The target is a PDZ domain-containing protein from Schistosoma: MKESAESQYHRARLCHLKLWPNFSGYGFSLRTDSFKHEHKVENVEPLSPSESGGLLNEDIILMVNNKTVDRLSHTDVVKVIKERSDVELLVAQPKDLAYFRKFPDVISAAIKNPIRCETSEEVIYTF

The starting binder is an antibody Fv: VH: EVQLVQSGAEVKKPGASVKVSCKASGYGSGSRETHWVRQAPGQGLEWMGRINTYSGDTNYAQKFQGRVTMTRDTSISTAYMELSRLRSDDTAVYYCARNSLLYWGQGTLVTVSS VL: QSVLTQPPSVSEAPRQRVTISCSGSSSNIGANNVHWYQQLPGKAPKLLIYYNNKRLAGVSDRFSGSKSGTSASLAISGLQSEDEADYYCAAKDKSLNAYVFGGGTKLTVL

Predicted structure:
Amino acid sequence: MKESAESQYHRARLCHLKLWPNFSGYGFSLRTDSFKHEHKVENVEPLSPSESGGLLNEDIILMVNNKTVDRLSHTDVVKVIKERSDVELLVAQPKDLAYFRKFPDVISAAIKNPIRCETSEEVIYTF
Amino acid sequence: EVQLVQSGAEVKKPGASVKVSCKASGYGSGSRETHWVRQAPGQGLEWMGRINTYSGDTNYAQKFQGRVTMTRDTSISTAYMELSRLRSDDTAVYYCARNSLLYWGQGTLVTVSS
Amino acid sequence: QSVLTQPPSVSEAPRQRVTISCSGSSSNIGANNVHWYQQLPGKAPKLLIYYNNKRLAGVSDRFSGSKSGTSASLAISGLQSEDEADYYCAAKDKSLNAYVFGGGTKLTVL
Repeated sequence: MKESAESQYHRARLCHLKLWPNFSGYGFSLRTDSFKHEHKVENVEPLSPSESGGLLNEDIILMVNNKTVDRLSHTDVVKVIKERSDVELLVAQPKDLAYFRKFPDVISAAIKNPIRCETSEEVIYTF
Repeated sequence: EVQLVQSGAEVKKPGASVKVSCKASGYGSGSRETHWVRQAPGQGLEWMGRINTYSGDTNYAQKFQGRVTMTRDTSISTAYMELSRLRSDDTAVYYCARNSLLYWGQGTLVTVSS
Repeated sequence: QSVLTQPPSVSEAPRQRVTISCSGSSSNIGANNVHWYQQLPGKAPKLLIYYNNKRLAGVSDRFSGSKSGTSASLAISGLQSEDEADYYCAAKDKSLNAYVFGGGTKLTVL
């Protein structure tokens, strides 16, 4: 089955975030909706590792380091995110996630071939 | 929202020193750096240096090397800039700023006159 | 003598468009991103544009930035009286190991 032109418009993003020497944390907040089992990115700070790495406000986190997170608590997700000096977040905007759920074959392809982005060096991105 | 509140205006004689404080409140930023920028009357902005408020490491513009000292007190979320051997052309508004100059203090007027 | 060169002043009628240029070198604009600040009379500078063309949240889309080679430009469309201010470009300079500003541009809305 060929991927439609509309499905190529809706893609997940794999954000490889890396800590910077002169910045504490990645520069985003996590809001968990326990009823929806969703972990949402909020408060992406301008000029932060998160912004540099392509993270967007309202992103829904699907995976952390290639492991699904929908069954994890807020505390467990935070723990996994902070475990190392870098993290890979597979994310999607709510509108794209709604599209993926409507078309199951599309979500498999979108997860398999995400748009890749990563935190650049602090000296390049910031002041 | 991050707010930076600076100490009040100062009048100094040539040869004296001045120490300006910058207290941060409402932390929502991960940035570990405070910058100092000054502006002489009717003139443009001039970067003086920066301090990592976690480690205390500093980087000063060459023009101020040997006259400027930047410090911090992490217990009260306050950074300091001290400029020594003042002369009349050091008369300026001194600003602190954080997160690559995203957040700015209100400025501190330092007047150096005989 | 500022490291980055800006015109000292520009003026234009309300509702019109103005551009403010910023000229640098390979050690600053050529190697690093450009930021733009607005300074209203008696106020601290305010970041408008960072990373060449990104608007800070809350900044009107009438403001836009661009960079080409060792030069940058700030454009303001639909000019309003509240846009009267001084505007500064800024960038990191790798040779000086310092943050450098343009000399500033005074915008007058006629």

HC and LC mark heavy- and light-chain residues, numbered sequentially along each chain; unprefixed residues belong to the target. All structures and outcomes here are computed, not measured.

The site has two main parts. On one side, the first HC loop runs along target P21 to S24 and reaches E45, while LC Y50 lies against L47 and E51. On the other, the third loops of both chains gather around the target's C-terminal F127.

## Step 1: The first HC loop

With HC S29P + R32T, predicted binding is far weaker than at the start. HC S29 normally hydrogen-bonds to E45, and HC R32 follows P21 to S24. The variant cannot be placed reliably, but proline removes a hydroxyl and threonine lacks arginine's reach, so either could undermine the loop.

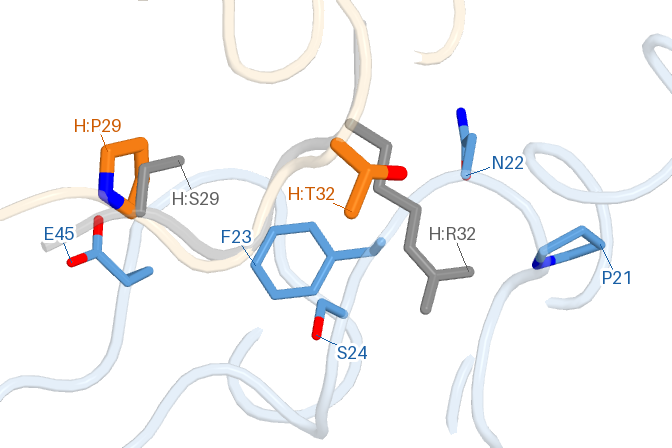
HC S29P + R32T beside target P21 to S24 and E45, with old side chains gray, new ones orange and target residues blue. Throughout, dashed lines are the polar contacts of just the one model drawn; the text follows the consensus of the predictions, so the two can differ.

## Step 2: HC 35 and 103

HC H35Y + Y103P makes the modelled interface deteriorate sharply. The new tyrosine reaches F127, but HC N99 loses its hydrogen bonds to E45 and P46, and HC L102 leaves P46. The nearby proline may distort the third HC loop.

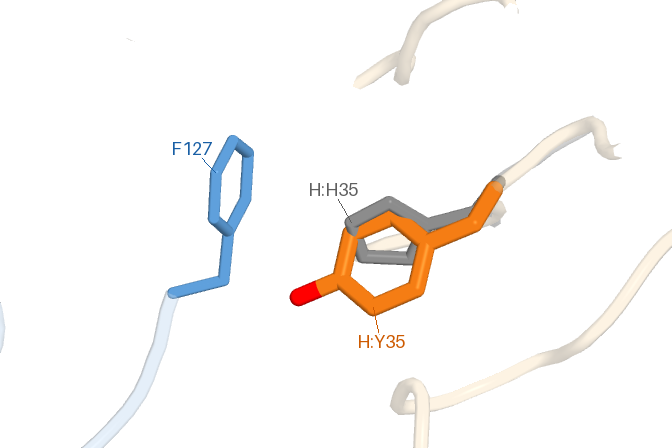
HC H35Y with target F127.

## Step 3: HC 28 and 50

HC G28V + R50N is expected to hurt. The original residues only graze E45 and F127, so direct contacts explain little. Hydrogen bonds vanish elsewhere, from HC N99 to P46 and LC K92 to V123, suggesting an indirect effect.

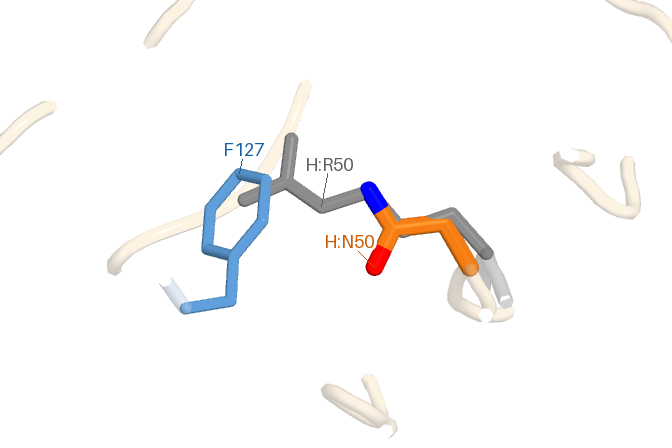
HC R50N near target F127.

## Step 4: HC 102 and LC 50

The predicted effect of HC L102Y + LC Y50R is strongly negative. No dependable pose emerges. In the running best, HC L102 rests on P46, while LC Y50 covers L47 and hydrogen-bonds to E51. Arginine could complement that glutamate's charge, but may replace the ring poorly; the bulkier HC tyrosine could also crowd P46.

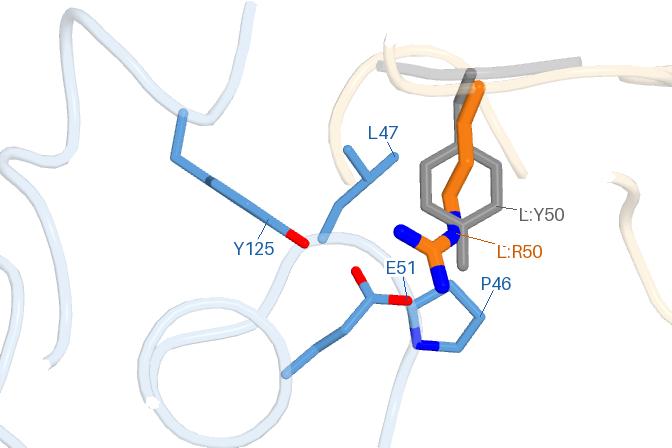
LC Y50R laid onto the earlier pose, with target P46, L47, E51 and Y125.

## Step 5: HC 28 and 31

HC G28D + S31P gives much weaker predicted binding. The variant's position is uncertain. Aspartate may be repelled by E45, which the glycine brushes, and proline may constrain the backbone where HC S31 meets F23.

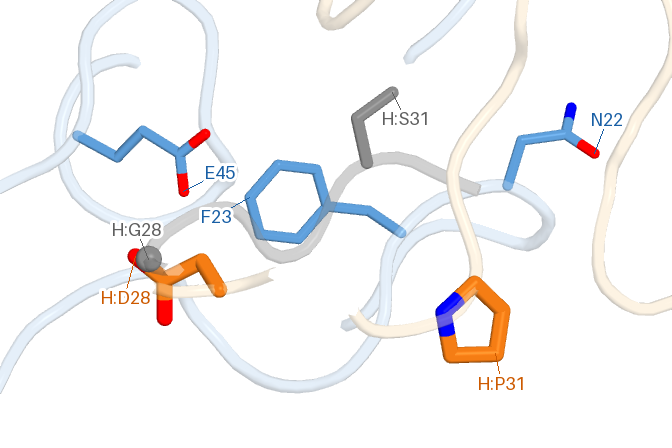
HC G28D + S31P laid onto the earlier pose, with target N22, F23 and E45.

## Step 6: The third LC loop

With LC K92R + Y99W, the modelled interface improves, and this becomes the running best. The lysine hydrogen-bonds to the backbone of V123 and T126; arginine instead forms a salt bridge with E122 and leans on T126. Tryptophan keeps the tyrosine's contact with F127, offering a broader ring. Either could supply the gain, and contacts shift elsewhere too, with HC L102 moving from P46 to L47.

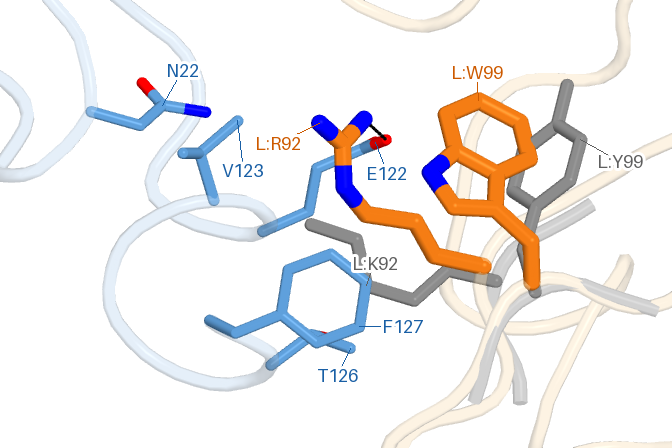
LC K92R + Y99W with target E122, T126 and F127, the old binder laid onto the new pose.

## Step 7: HC 30 and LC 51

HC G30S + LC Y51F is expected to help, and both mutations are carried forward. Serine preserves the glycine's backbone hydrogen bonds to S24 and E45, adds a side-chain bond to E45, and nestles against F23 and S24. LC Y51 by now sits on L47 and S52; phenylalanine also contacts E51, perhaps fitting closer without the hydroxyl.

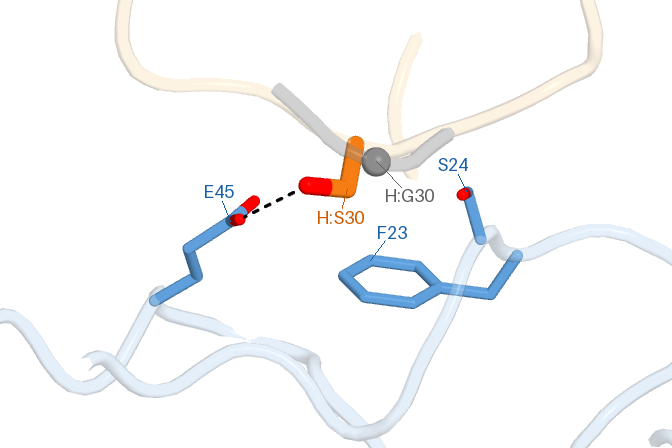
HC G30S with target F23, S24 and E45.

## Step 8: HC 30 and LC 50

Predicted binding is far weaker with HC S30N + LC Y50W. There is no trustworthy pose to inspect. Both mutations enlarge a closely fitted residue and remove a hydrogen-bonding hydroxyl, directed at E45 and E51 respectively, so either site may lack room.

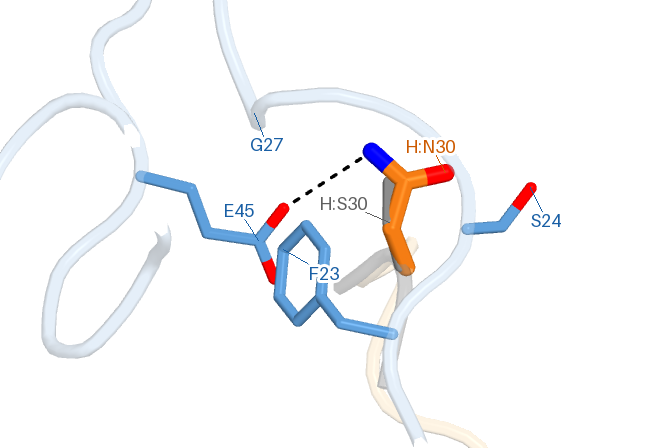
HC S30N beside target F23, S24 and E45.

## Step 9: HC 33 and LC 51

HC E33M + LC F51Y has a large negative predicted effect. Methionine still touches N22 but cannot reproduce the glutamate's hydrogen bond. The restored tyrosine keeps L47 while losing E51 and S52, and the first HC loop loosens around S24 and E45. Both mutations could contribute.

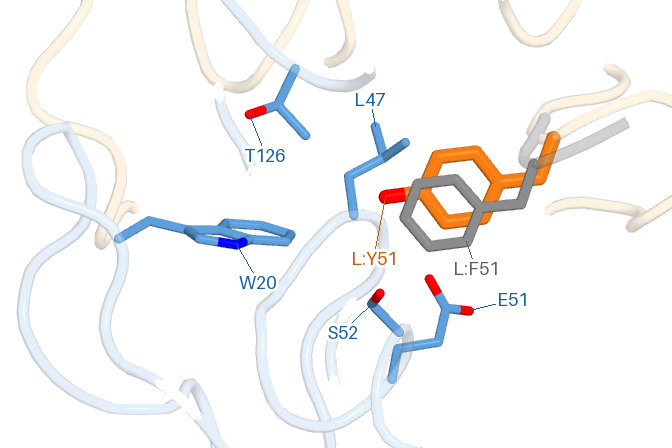
LC F51Y with target W20, L47, E51 and S52.

## Step 10: HC 99 and LC 50

The modelled interface deteriorates with HC N99L + LC Y50P. The binder adopts a different pose: leucine lies against E51 and S52, whereas the asparagine only skims P46 and L47. Proline meets Y125, giving up the tyrosine's hold on L47 and E51. That hold plausibly helps set the orientation.

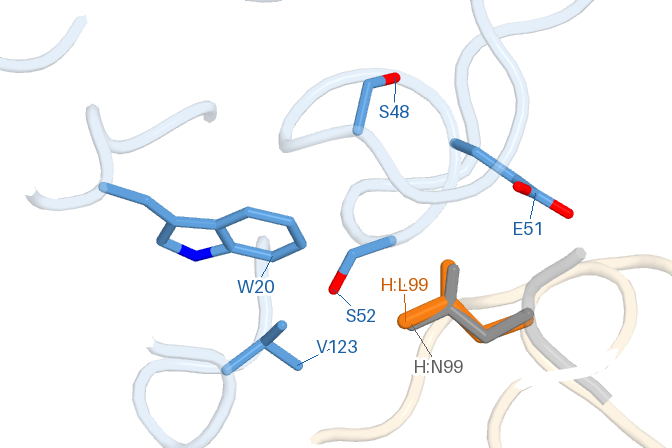
HC N99L with target S48, E51 and S52, the old binder laid onto the new pose.

## Step 11: LC 51 and 92

LC F51Y + R92L is expected to hurt badly. Tyrosine again retains only L47. Leucine, shorter than arginine and uncharged, loses the E122 salt bridge and the contact with T126, while HC W47 comes away from F127. Both parts of the site suffer, so the cause cannot be assigned to one mutation.

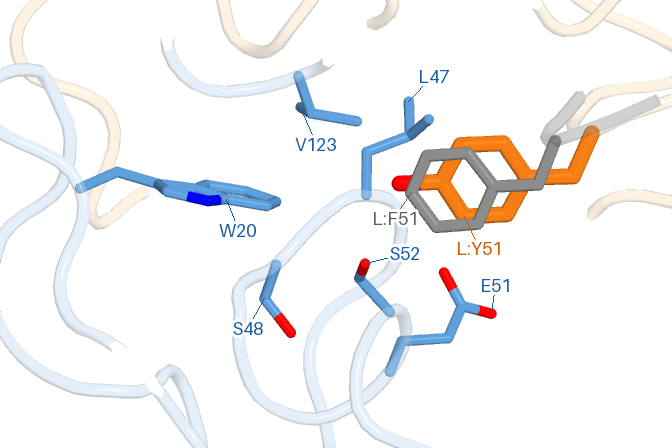
LC F51Y among target L47, S48, E51 and S52.

## Step 12: LC 56 and 98

LC L56V + A98V leaves predicted binding much weaker. The leucine barely reaches P46, the alanine just brushes T126 and F127, and neither valine makes a lasting contact. Yet HC W47 and HC R50 lose F127, and the LC R92 salt bridge breaks. A branched side chain at LC 98 might disturb the seat for the target's tail.

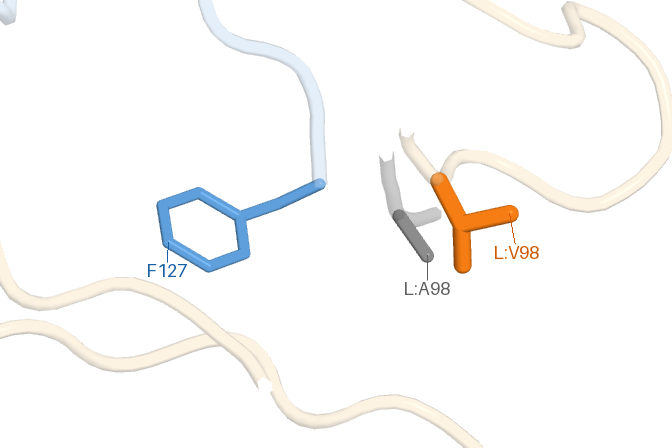
LC A98V near target F127.

## Step 13: HC 33 and LC 92

With HC E33F + LC R92Y, the modelled interface deteriorates severely. The complex has no reliable arrangement. Aromatic rings replace the glutamate bonded to N22 and the arginine paired with E122, probably a poor exchange beside such polar partners.

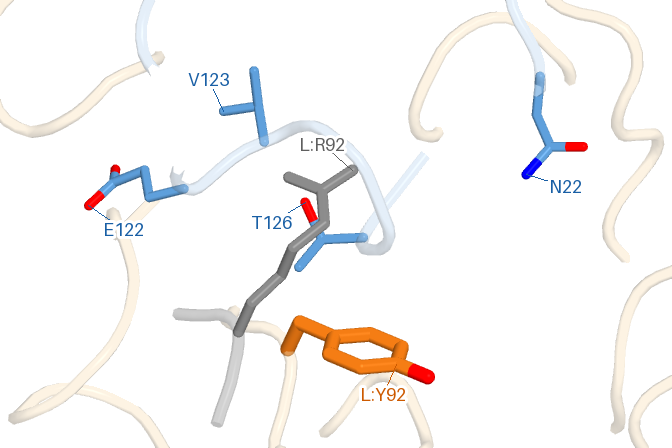
LC R92Y with target N22, E122, V123 and T126.

## Step 14: HC 31 and 100

HC S31H + S100E makes predicted binding stronger, giving a new running best. By this stage both serines make only glancing contacts. Histidine spans F23 and L47 and hydrogen-bonds to the P46 backbone, while glutamate bonds to N22 and lies along L47. The longer side chains appear to fill unused space. HC S29 also bonds to E45 and LC N97 to the F127 backbone. The LC R92 salt bridge disappears, so it seems dispensable here.

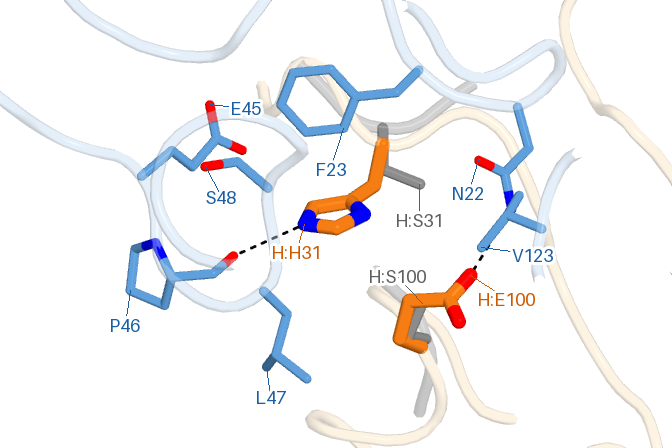
HC S31H + S100E with target N22, F23, P46 and L47.

## Step 15: HC 102 and LC 51

For HC L102M + LC F51R, the predicted effect is negative. Methionine adds P46 to the leucine's contact with L47, and arginine gains a salt bridge with E51. However, LC 51 loses S52 and HC H35 loses F127. The contacts give no clear explanation; perhaps the ion pair fails to repay the cost of burying charge beside L47.

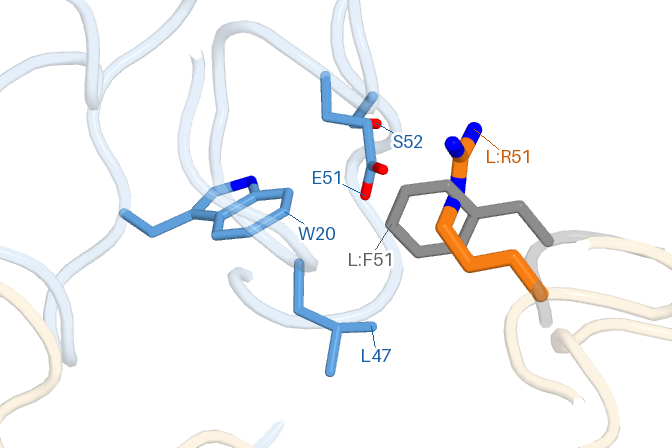
LC F51R with target W20, L47, E51 and S52.

## Step 16: HC 50 and 99

HC R50G + N99S weakens predicted binding. Serine, like asparagine, scarcely touches L47. Glycine removes a side chain lying against F127, and HC W47 and LC R92 lose that residue too. Although HC E33 now reaches F127 and the first HC loop gains hydrogen bonds, these apparently do not compensate for opening the pocket.

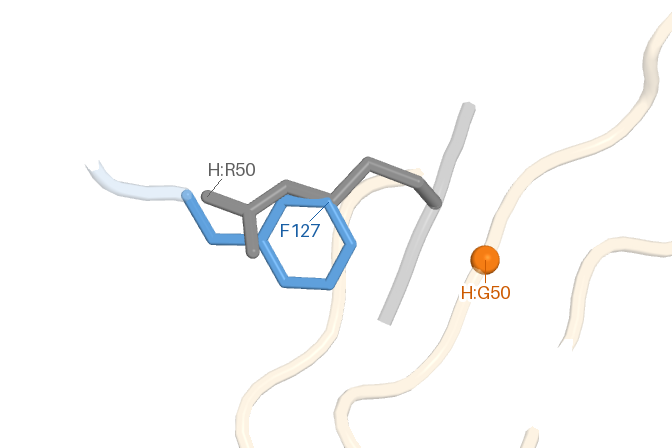
HC R50G beside target F127.

## What the target favors

The best design comes from step 14 and combines HC G30S + S31H + S100E with LC Y51F + K92R + Y99W. Its interface is confidently modelled, and its predicted binding is far stronger than the start's.

Its sequence is: VH: EVQLVQSGAEVKKPGASVKVSCKASGYGSSHRETHWVRQAPGQGLEWMGRINTYSGDTNYAQKFQGRVTMTRDTSISTAYMELSRLRSDDTAVYYCARNELLYWGQGTLVTVSS VL: QSVLTQPPSVSEAPRQRVTISCSGSSSNIGANNVHWYQQLPGKAPKLLIYFNNKRLAGVSDRFSGSKSGTSASLAISGLQSEDEADYYCAARDKSLNAWVFGGGTKLTVL

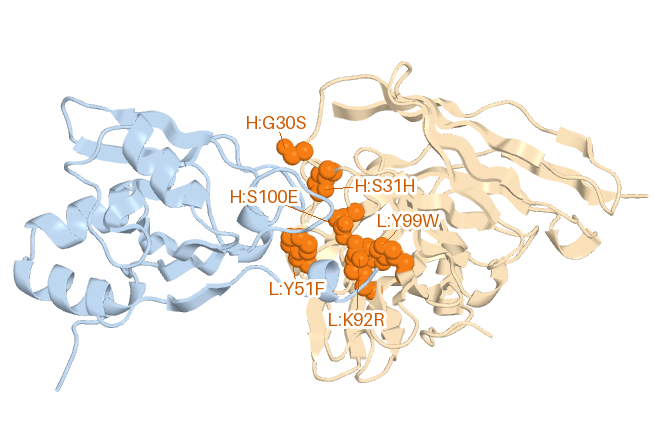
The final complex, with the target pale blue, the binder pale orange and side chains that differ from the start as orange spheres.

Along target N22 to S24 and E45 to L47, the predictions favor polar side chains of the right length: small hydroxyls at HC 29 and 30 for E45, histidine at HC 31 across F23 and L47, arginine at HC 32 along the loop, and glutamates at HC 33 and 100 for N22. Around L47, E51 and S52, they favor leucine at HC 102, tyrosine at LC 50 and phenylalanine at LC 51.

At the tail, they favor enclosing F127 with rings and long side chains, notably HC H35, HC W47, HC R50 and LC W99, with LC R92 stretching from E122 to the terminus.

The predictions argue against prolines in or beside the binding loops, hydrophobic replacements for the partners of N22 and E122, replacing LC Y50, and stripping the F127 pocket. A new salt bridge is no guarantee of a gain. Because every step pairs two mutations, these preferences for individual positions remain inferences.